Mutational analysis of a minibinder against a YdhG-like domain-containing protein

Target, a YdhG-like domain-containing protein: MDAHIAAIKDWRGETLARLRDIIRQADPDVVEEWKWAIPVWSHDGILCTGEIYKNAVKTTFPRGAALDDPSGLFNSSLGGNTRRAIDFPVGARIDAKALTALIRAAVALNTAKKADARPSRAAKRSDAVATKPRSK

Starting minibinder, 74 residues: QSLLEELQSEEGAARIIRLFIENDELSDEFKEKFIENVKKLSPEMRQIYKNFFEEFYGGEDSDDPFVQRFFKAV

Predicted starting complex, target first:
Amino acid sequence: MDAHIAAIKDWRGETLARLRDIIRQADPDVVEEWKWAIPVWSHDGILCTGEIYKNAVKTTFPRGAALDDPSGLFNSSLGGNTRRAIDFPVGARIDAKALTALIRAAVALNTAKKADARPSRAAKRSDAVATKPRSK
Amino acid sequence: QSLLEELQSEEGAARIIRLFIENDELSDEFKEKFIENVKKLSPEMRQIYKNFFEEFYGGEDSDDPFVQRFFKAV
Repeated sequence: MDAHIAAIKDWRGETLARLRDIIRQADPDVVEEWKWAIPVWSHDGILCTGEIYKNAVKTTFPRGAALDDPSGLFNSSLGGNTRRAIDFPVGARIDAKALTALIRAAVALNTAKKADARPSRAAKRSDAVATKPRSK
Repeated sequence: QSLLEELQSEEGAARIIRLFIENDELSDEFKEKFIENVKKLSPEMRQIYKNFFEEFYGGEDSDDPFVQRFFKAV
């Protein structure tokens, strides 16, 4: 992680470093991973990624479509089935308060989904969810 | 060079996975070629892609129709 950010000697490295700092402050328990040759931030599953492109730094939220985004931070992958993303072009300002809220919402969603995936207690068989929402 | 050759190496796998992460504008033609070629991989290489779709998209329970199709076919 640190070596990757330090190797990027232009505005994209600075932007990625600020993104990382905001994520770590928003969630002190976040796990930083190196997957698929990019930064990945996780807490009970992936929260978001850190991606470097020629003209943008991008962070992708795999479950972004399920997150409330009252500040309108998402500006990419807006047609995605499950994902949303934020492109930061040169000179972009990062709204640290709004991004903090978004990171915390992503953590809450992952934690809630993980709890729902746990084995049922006494009602496992009635859990056969014949009433999947889409079927009704 | 070919999609199958790209899919067989760890470095090529990371590049293809990053295409899926970068955007959701990949063509249906590419996505179908991807599935057909993943089926031809060793069990170990196929597992790399299954792990990605599990971790990034939520696996077989994903609401994404392509992800659902991937797990049915692969």

All structures and outcomes here are computed rather than measured, and real binding may differ.

The site spans several target strands and the loops carrying W36 and R83. Binder residues A14, I17, R18 and I21 of helix 2, with F52 of helix 4, surround target W36. Target R83 hydrogen-bonds to binder Y57 and to the binder backbone at F20, I21 and N23. Binder E55 forms a salt bridge with target K35.

1. D63K reverses the charge of a loop residue that grazes target T82. The predicted outcome is a gain in binding, and the mutation enters the working design. K63 has no persistent target partner, so contacts do not explain the gain.

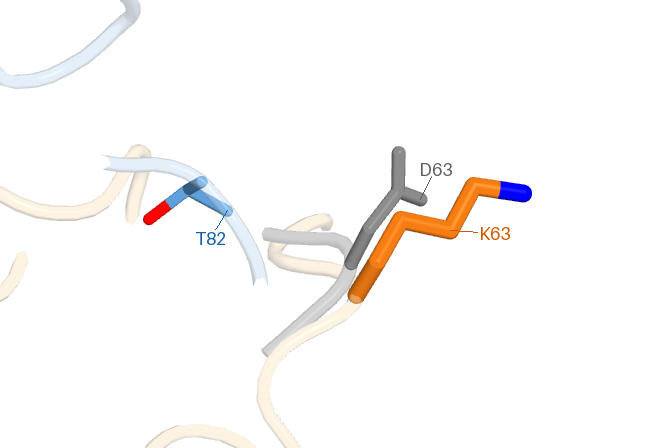
D63K near target T82, with the old side chain gray, the new one orange and target residues blue. These views use one predicted model apiece and draw its polar contacts as dashes; the text goes by what most predictions agree on, which may be fewer bonds.

2. D24P+Y57F changes a loop aspartate lying against target S77 and R83, and the tyrosine bonded to target R83. The computed binding call is a loss, and the variant is dropped. P24 keeps both neighbors, but F57 only brushes target R63 and R83, and binder A14 and R18 leave target W36. Losing the hydroxyl's bond without gaining ring packing may contribute, although neither mutation is isolated.

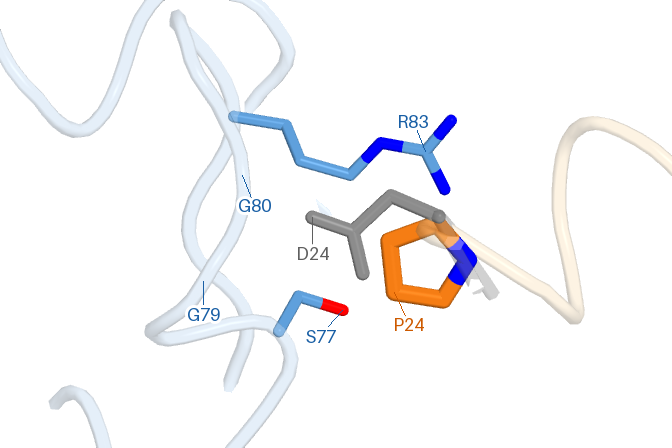
D24P beside target S77, G79, G80 and R83.

3. I17H+I21F+E22W+Y57F replaces two isoleucines on target W36, a glutamate against target Y53 and K58, and the tyrosine at target R83. In this binder, the set is predicted to reduce binding sharply and is discarded. No reliable complex emerges, perhaps because three new rings crowd the binding face of helix 2.

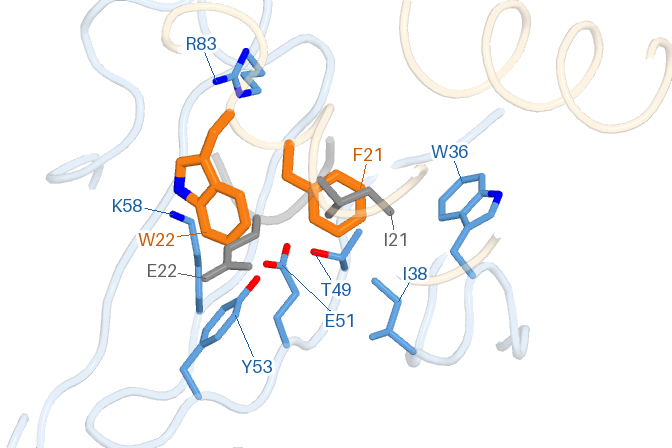
I21F and E22W among target W36, I38, E51, Y53 and K58.

4. E22A+D24P removes the carboxylates next to target Y53 and K58, and target S77 and R83, respectively. The modelled effect is a probable wash, so the working design stands. A22 makes only glancing contacts and P24 adds target G80, while binder I21 trades target I38 and E51 for T60. Neither charge appears essential.

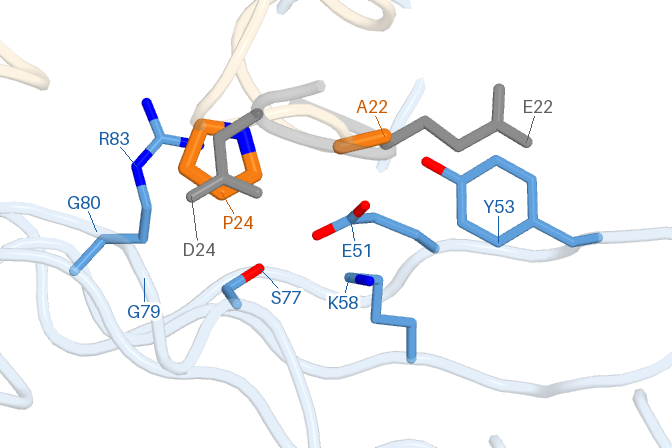
E22A and D24P with target Y53, K58, S77, G80 and R83.

5. R18Y+F52M+F56Q+D64T alters two residues on target W36, one on target P62 and one on target N81. Compared with the working design, it is predicted to reduce affinity greatly and is rejected. The binder's placement becomes uncertain. Removing two aromatic rings from helix 4 could weaken hydrophobic packing, but individual effects are unresolved.

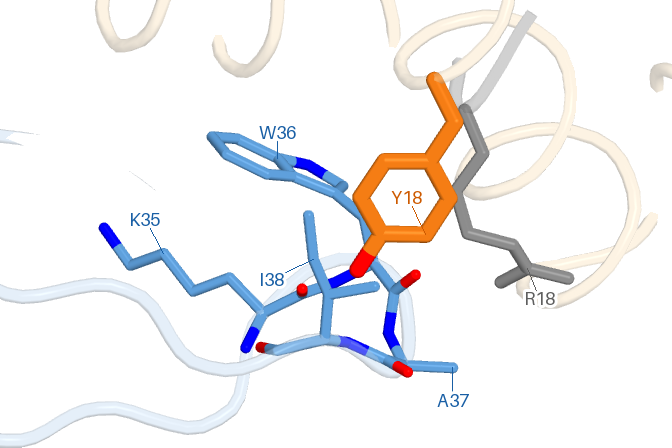
R18Y laid onto the earlier design's pose, near target K35, W36, A37 and I38.

6. E29S+Y57F changes a helix 3 residue with no stable target contact and removes the hydroxyl facing target R83. The expected outcome is a loss of binding, and neither mutation is kept. F57 merely skims that arginine, suggesting that the ring does not make up for the lost hydrogen bond in this setting.

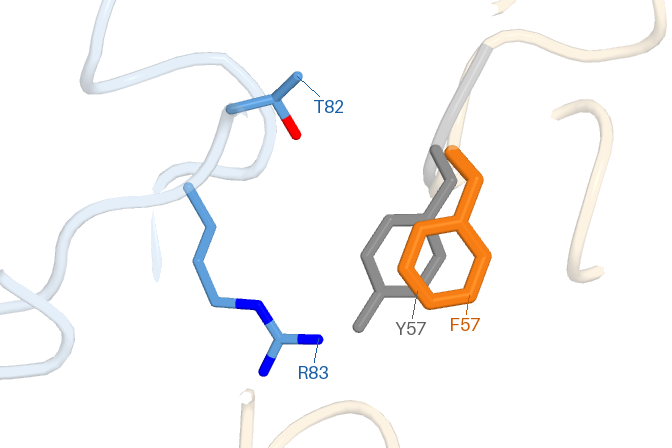
Y57F beside target T82 and R83.

7. R18G+I21T+D24S+F56L shrinks two side chains on target W36 and I38, one on target S77 and R83, and one on target P62. The predicted binding call is a large loss, and the variant is set aside. No dependable arrangement is found. Nonpolar surface is lost, and glycine may also destabilize helix 2.

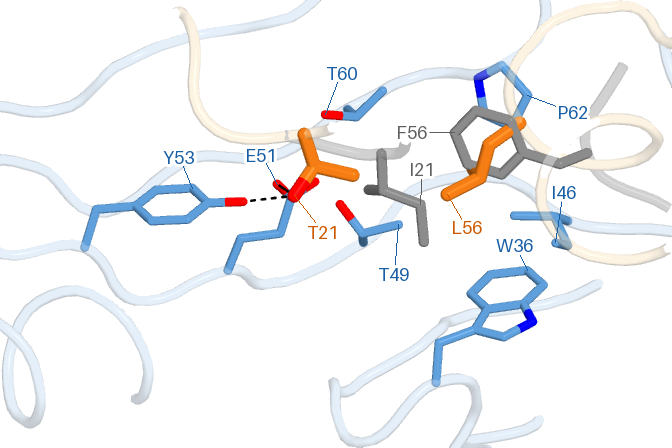
I21T and F56L with target W36, I46, E51, T60 and P62.

8. E22A alone shortens the residue that rests on target Y53 and bonds through its backbone to target K58. It is not expected to alter binding appreciably and is not adopted. Alanine still touches both, so the long acidic side chain seems dispensable.

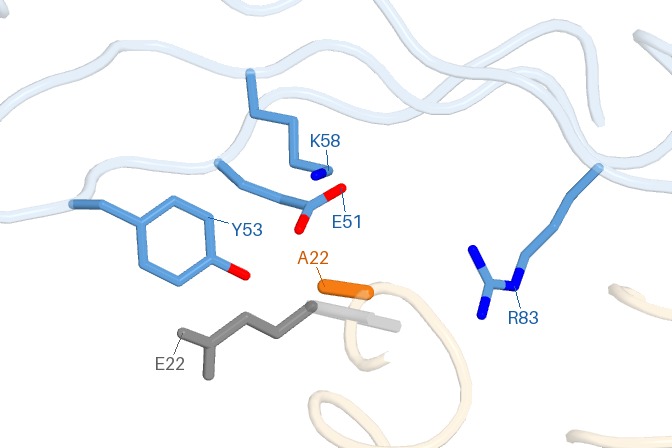
E22A near target E51, Y53, K58 and R83.

9. A14N+E22A+D24P+D61E changes an alanine on target W36, the acidic pair at target Y53, K58, S77 and R83, and a loop aspartate without a regular partner. The combination is predicted to enhance affinity and becomes the working design. N14 spans target W36 and A37, P24 adds target G80, A22 makes light contacts, and E61 just reaches target K113. Since E22A+D24P was neutral, the benefit plausibly involves A14N or D61E.

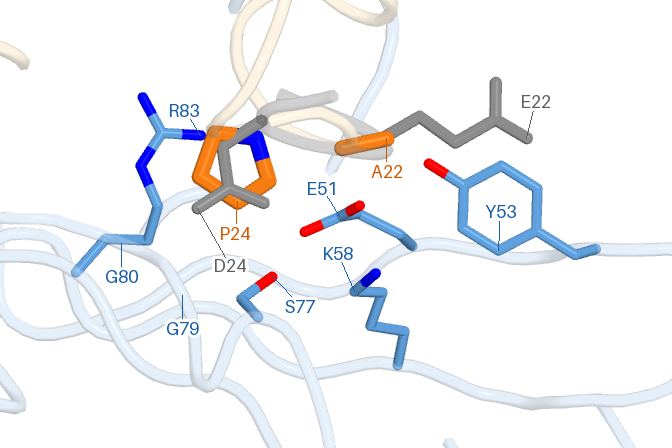
E22A and D24P against target Y53, K58, S77, G80 and R83.

10. E6I+N14F replaces a helix 1 glutamate outside the interface and the asparagine on target W36 and A37. The prediction is a probable wash, and the working design is retained. I6 makes no lasting contact and F14 touches only target W36, so an aromatic ring here seems to offer no advantage.

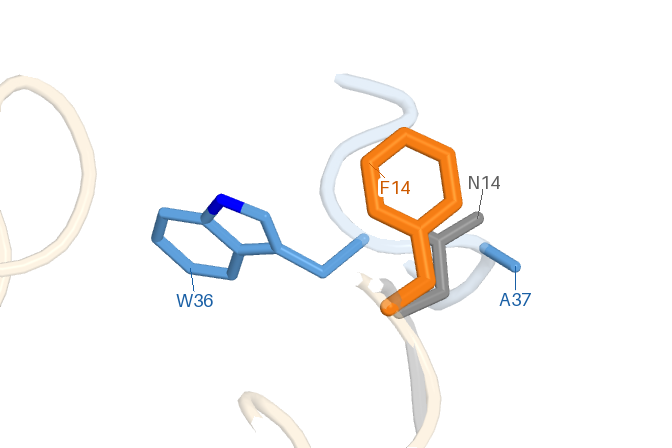
N14F beside target W36 and A37.

11. R46I mutates a helix 4 residue that does not engage the target. The computed outcome is no real change in binding, and R46 stays. Isoleucine also finds no partner, which probably accounts for the tolerance.

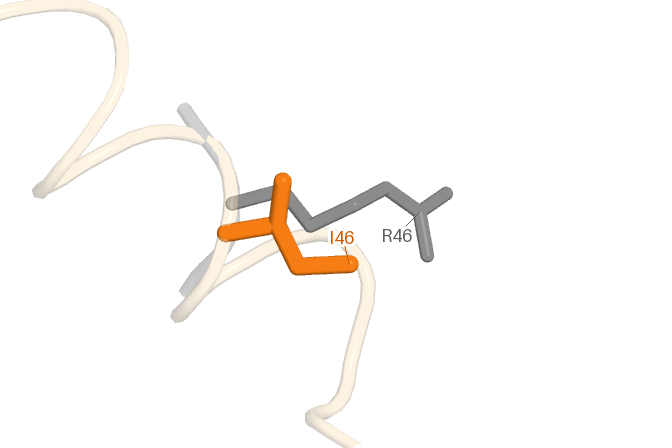
R46I, with no target residue close enough to draw.

12. I17V+I21H changes both isoleucines on target W36, of which I21 also meets target T60 and R83. The modelled binding call is a severe loss, and the pair is rejected. The binder cannot be placed with confidence. A shorter side chain and a polar ring may together cover the target's indole poorly.

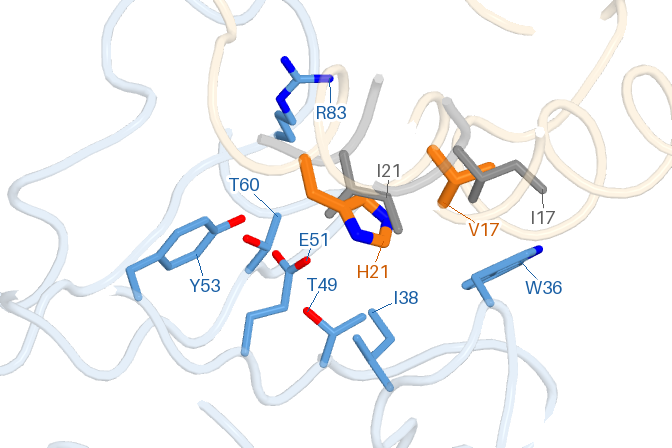
I17V and I21H with target W36, I38, T60 and R83.

13. E25L+F52I+F56Y+Y57I alters a loop residue grazing target G79 and three helix 4 aromatics that between them contact target W36, T60, P62 and R83. In this binder, the set is expected to reduce binding heavily and is dropped. The complex is poorly defined, possibly because β-branched isoleucines neither match flat rings nor favor the helix.

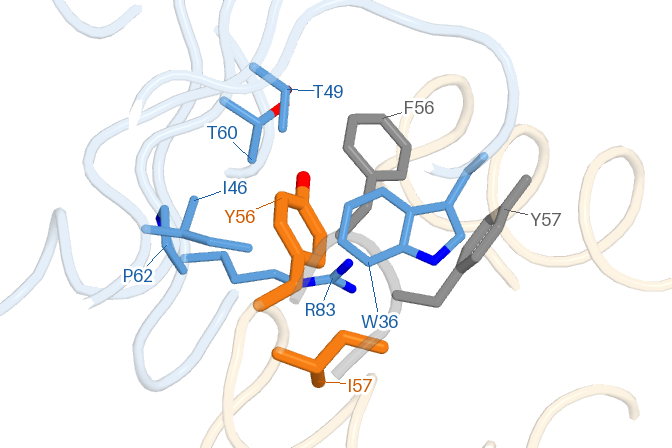
F56Y and Y57I among target W36, T60, P62 and R83.

14. E29S alone changes the helix 3 glutamate outside the interface. The computed result is a probable wash, and it is not carried forward. S29 likewise stays clear of the target. This points to Y57F as the likelier cause of the loss in variant 6, although the backgrounds differ.

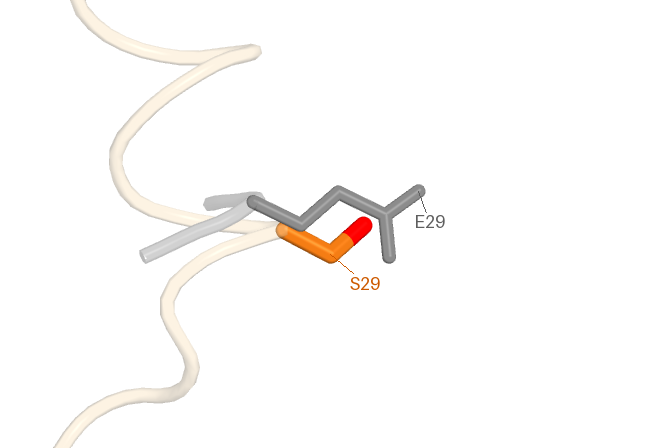
E29S, with no target residue near enough to show.

15. F56R+E61F replaces the ring on target T60, P62 and R83, and the glutamate brushing target K113. Relative to the working design, it is predicted to reduce affinity steeply and is discarded. No trustworthy pose results. Placing arginine's charge in a largely nonpolar contact is one plausible cause.

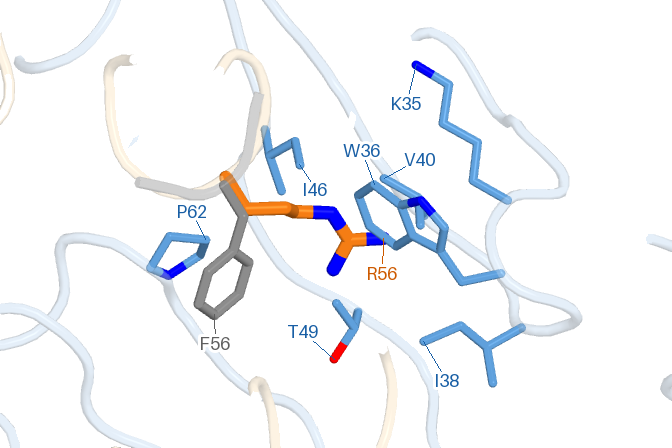
F56R laid onto the earlier design's pose, near target W36, I38, V40, I46 and P62.

16. R18L+F52I+F56Y+D64Y changes the arginine bonded to the backbone of target W36, the rings on target W36 and P62, and an aspartate just touching target N81. The predicted outcome is a major loss of binding, and none is kept. With the binding mode uncertain, lost hydrogen bonding and disturbed aromatic packing both remain candidates.

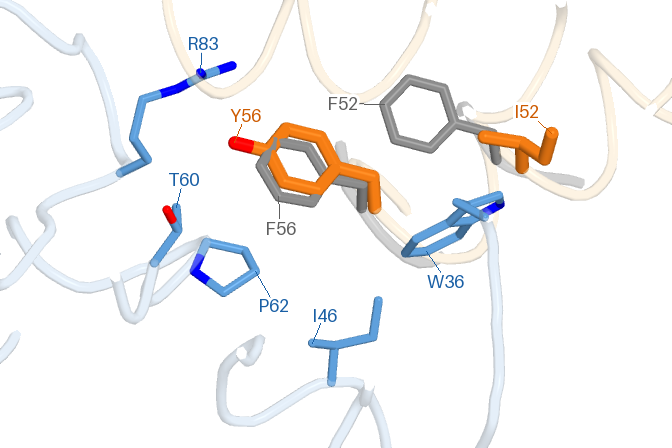
F52I and F56Y laid onto the earlier design's pose, near target W36, T60, P62 and R83.

17. Y57F+Q68R removes the hydroxyl bonded to target R83 and changes a helix 5 residue with no steady partner. In this binder, the pair is predicted to boost binding, and both join the working design. F57 now lies against target R83, binder F56 shifts from that arginine to target W36, and binder A22 meets target K58. Ring packing may compensate for the hydrogen bond here, unlike in variants 2 and 6. R68 makes no lasting contact, but a contribution cannot be excluded.

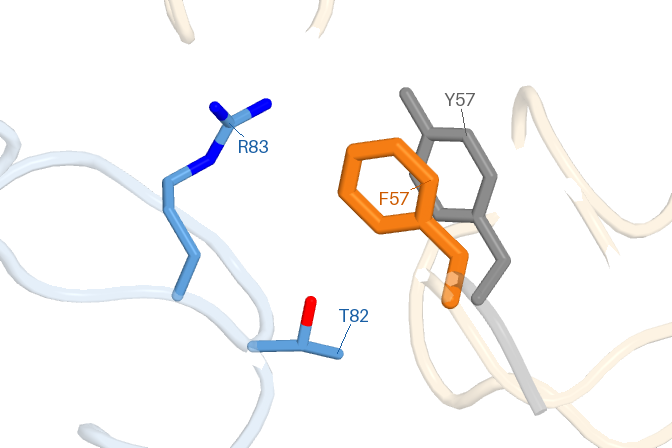
Y57F with target T82 and R83.

18. I17M+F20E+E55R+F57L changes an isoleucine on target W36, the salt bridge partner of target K35, and two phenylalanines that meet target R83 by backbone or ring. The model indicates a probable large impairment, and the variant is rejected. No clear docking is obtained. R55 could repel target K35, and losing two rings could loosen the binder's packing.

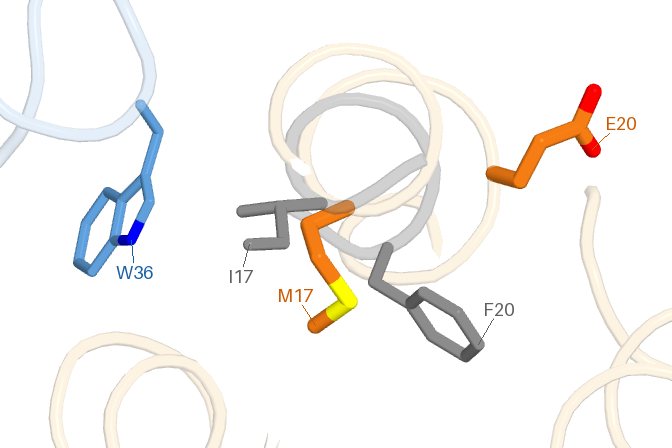
I17M and F20E laid onto the earlier design's pose, near target W36.

19. N14W+F56L replaces the asparagine on target W36 and A37 and the ring between target W36 and P62. Compared with the working design, it is predicted to reduce affinity substantially and is not kept. Both new residues keep those partners and L56 adds target I46, but binder I21 loses target W36 and binder A22 loses target K58. The bulky tryptophan or the smaller leucine may change how helix 2 sits.

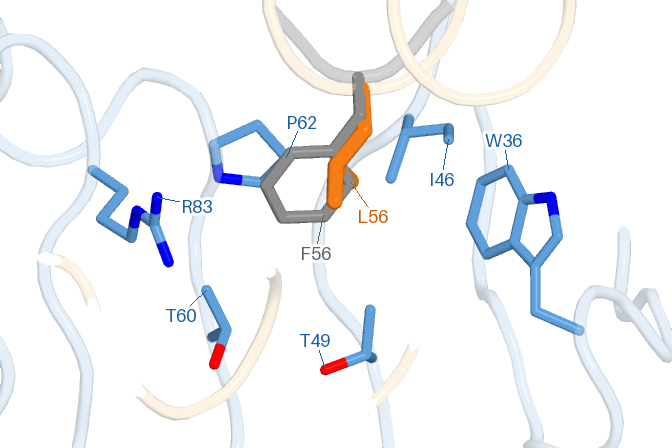
F56L among target W36, I46, T60, P62 and R83.

The best design is variant 17, which carries A14N+E22A+D24P+Y57F+D61E+D63K+Q68R. Its interface is confidently modelled, and its predicted binding is far better than that of the start.

Final sequence: QSLLEELQSEEGANRIIRLFIANPELSDEFKEKFIENVKKLSPEMRQIYKNFFEEFFGGEESKDPFVRRFFKAV

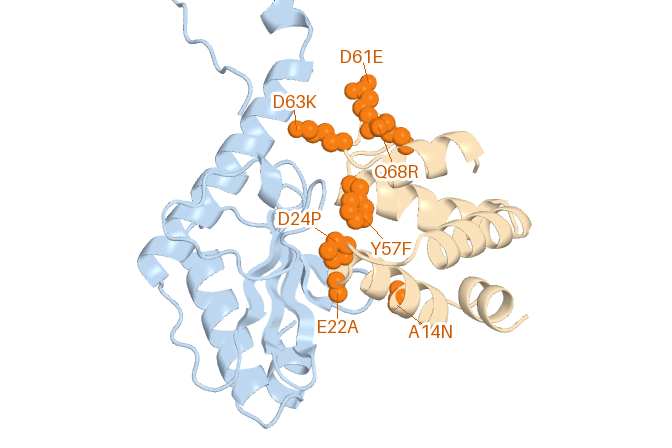
The final complex, with the target pale blue, the binder pale orange and side chains that differ from the start as orange spheres.

The predictions favor a hydrophobic cradle for target W36, built from binder isoleucines at 17 and 21 and phenylalanines at 52 and 56. At its rim, binder R18 bonds to the target backbone and binder E55 pairs with target K35. Every variant altering any of these six positions fares far worse, although always with several mutations at once, so individual requirements are inferred.

Target R83 is met by the binder backbone at 20 and 21 and an aromatic ring at 57, either a tyrosine that hydrogen-bonds or a phenylalanine where the surrounding sequence lets it pack. Asparagine at 14, alanine at 22 and proline at 24 suit the edges of the site, while changes at 6, 29 and 46 appear to matter little. The predictions argue against adding charge or polarity to the cradle, reshaping its side chains, or exchanging the helix 4 rings at the interface for aliphatic residues.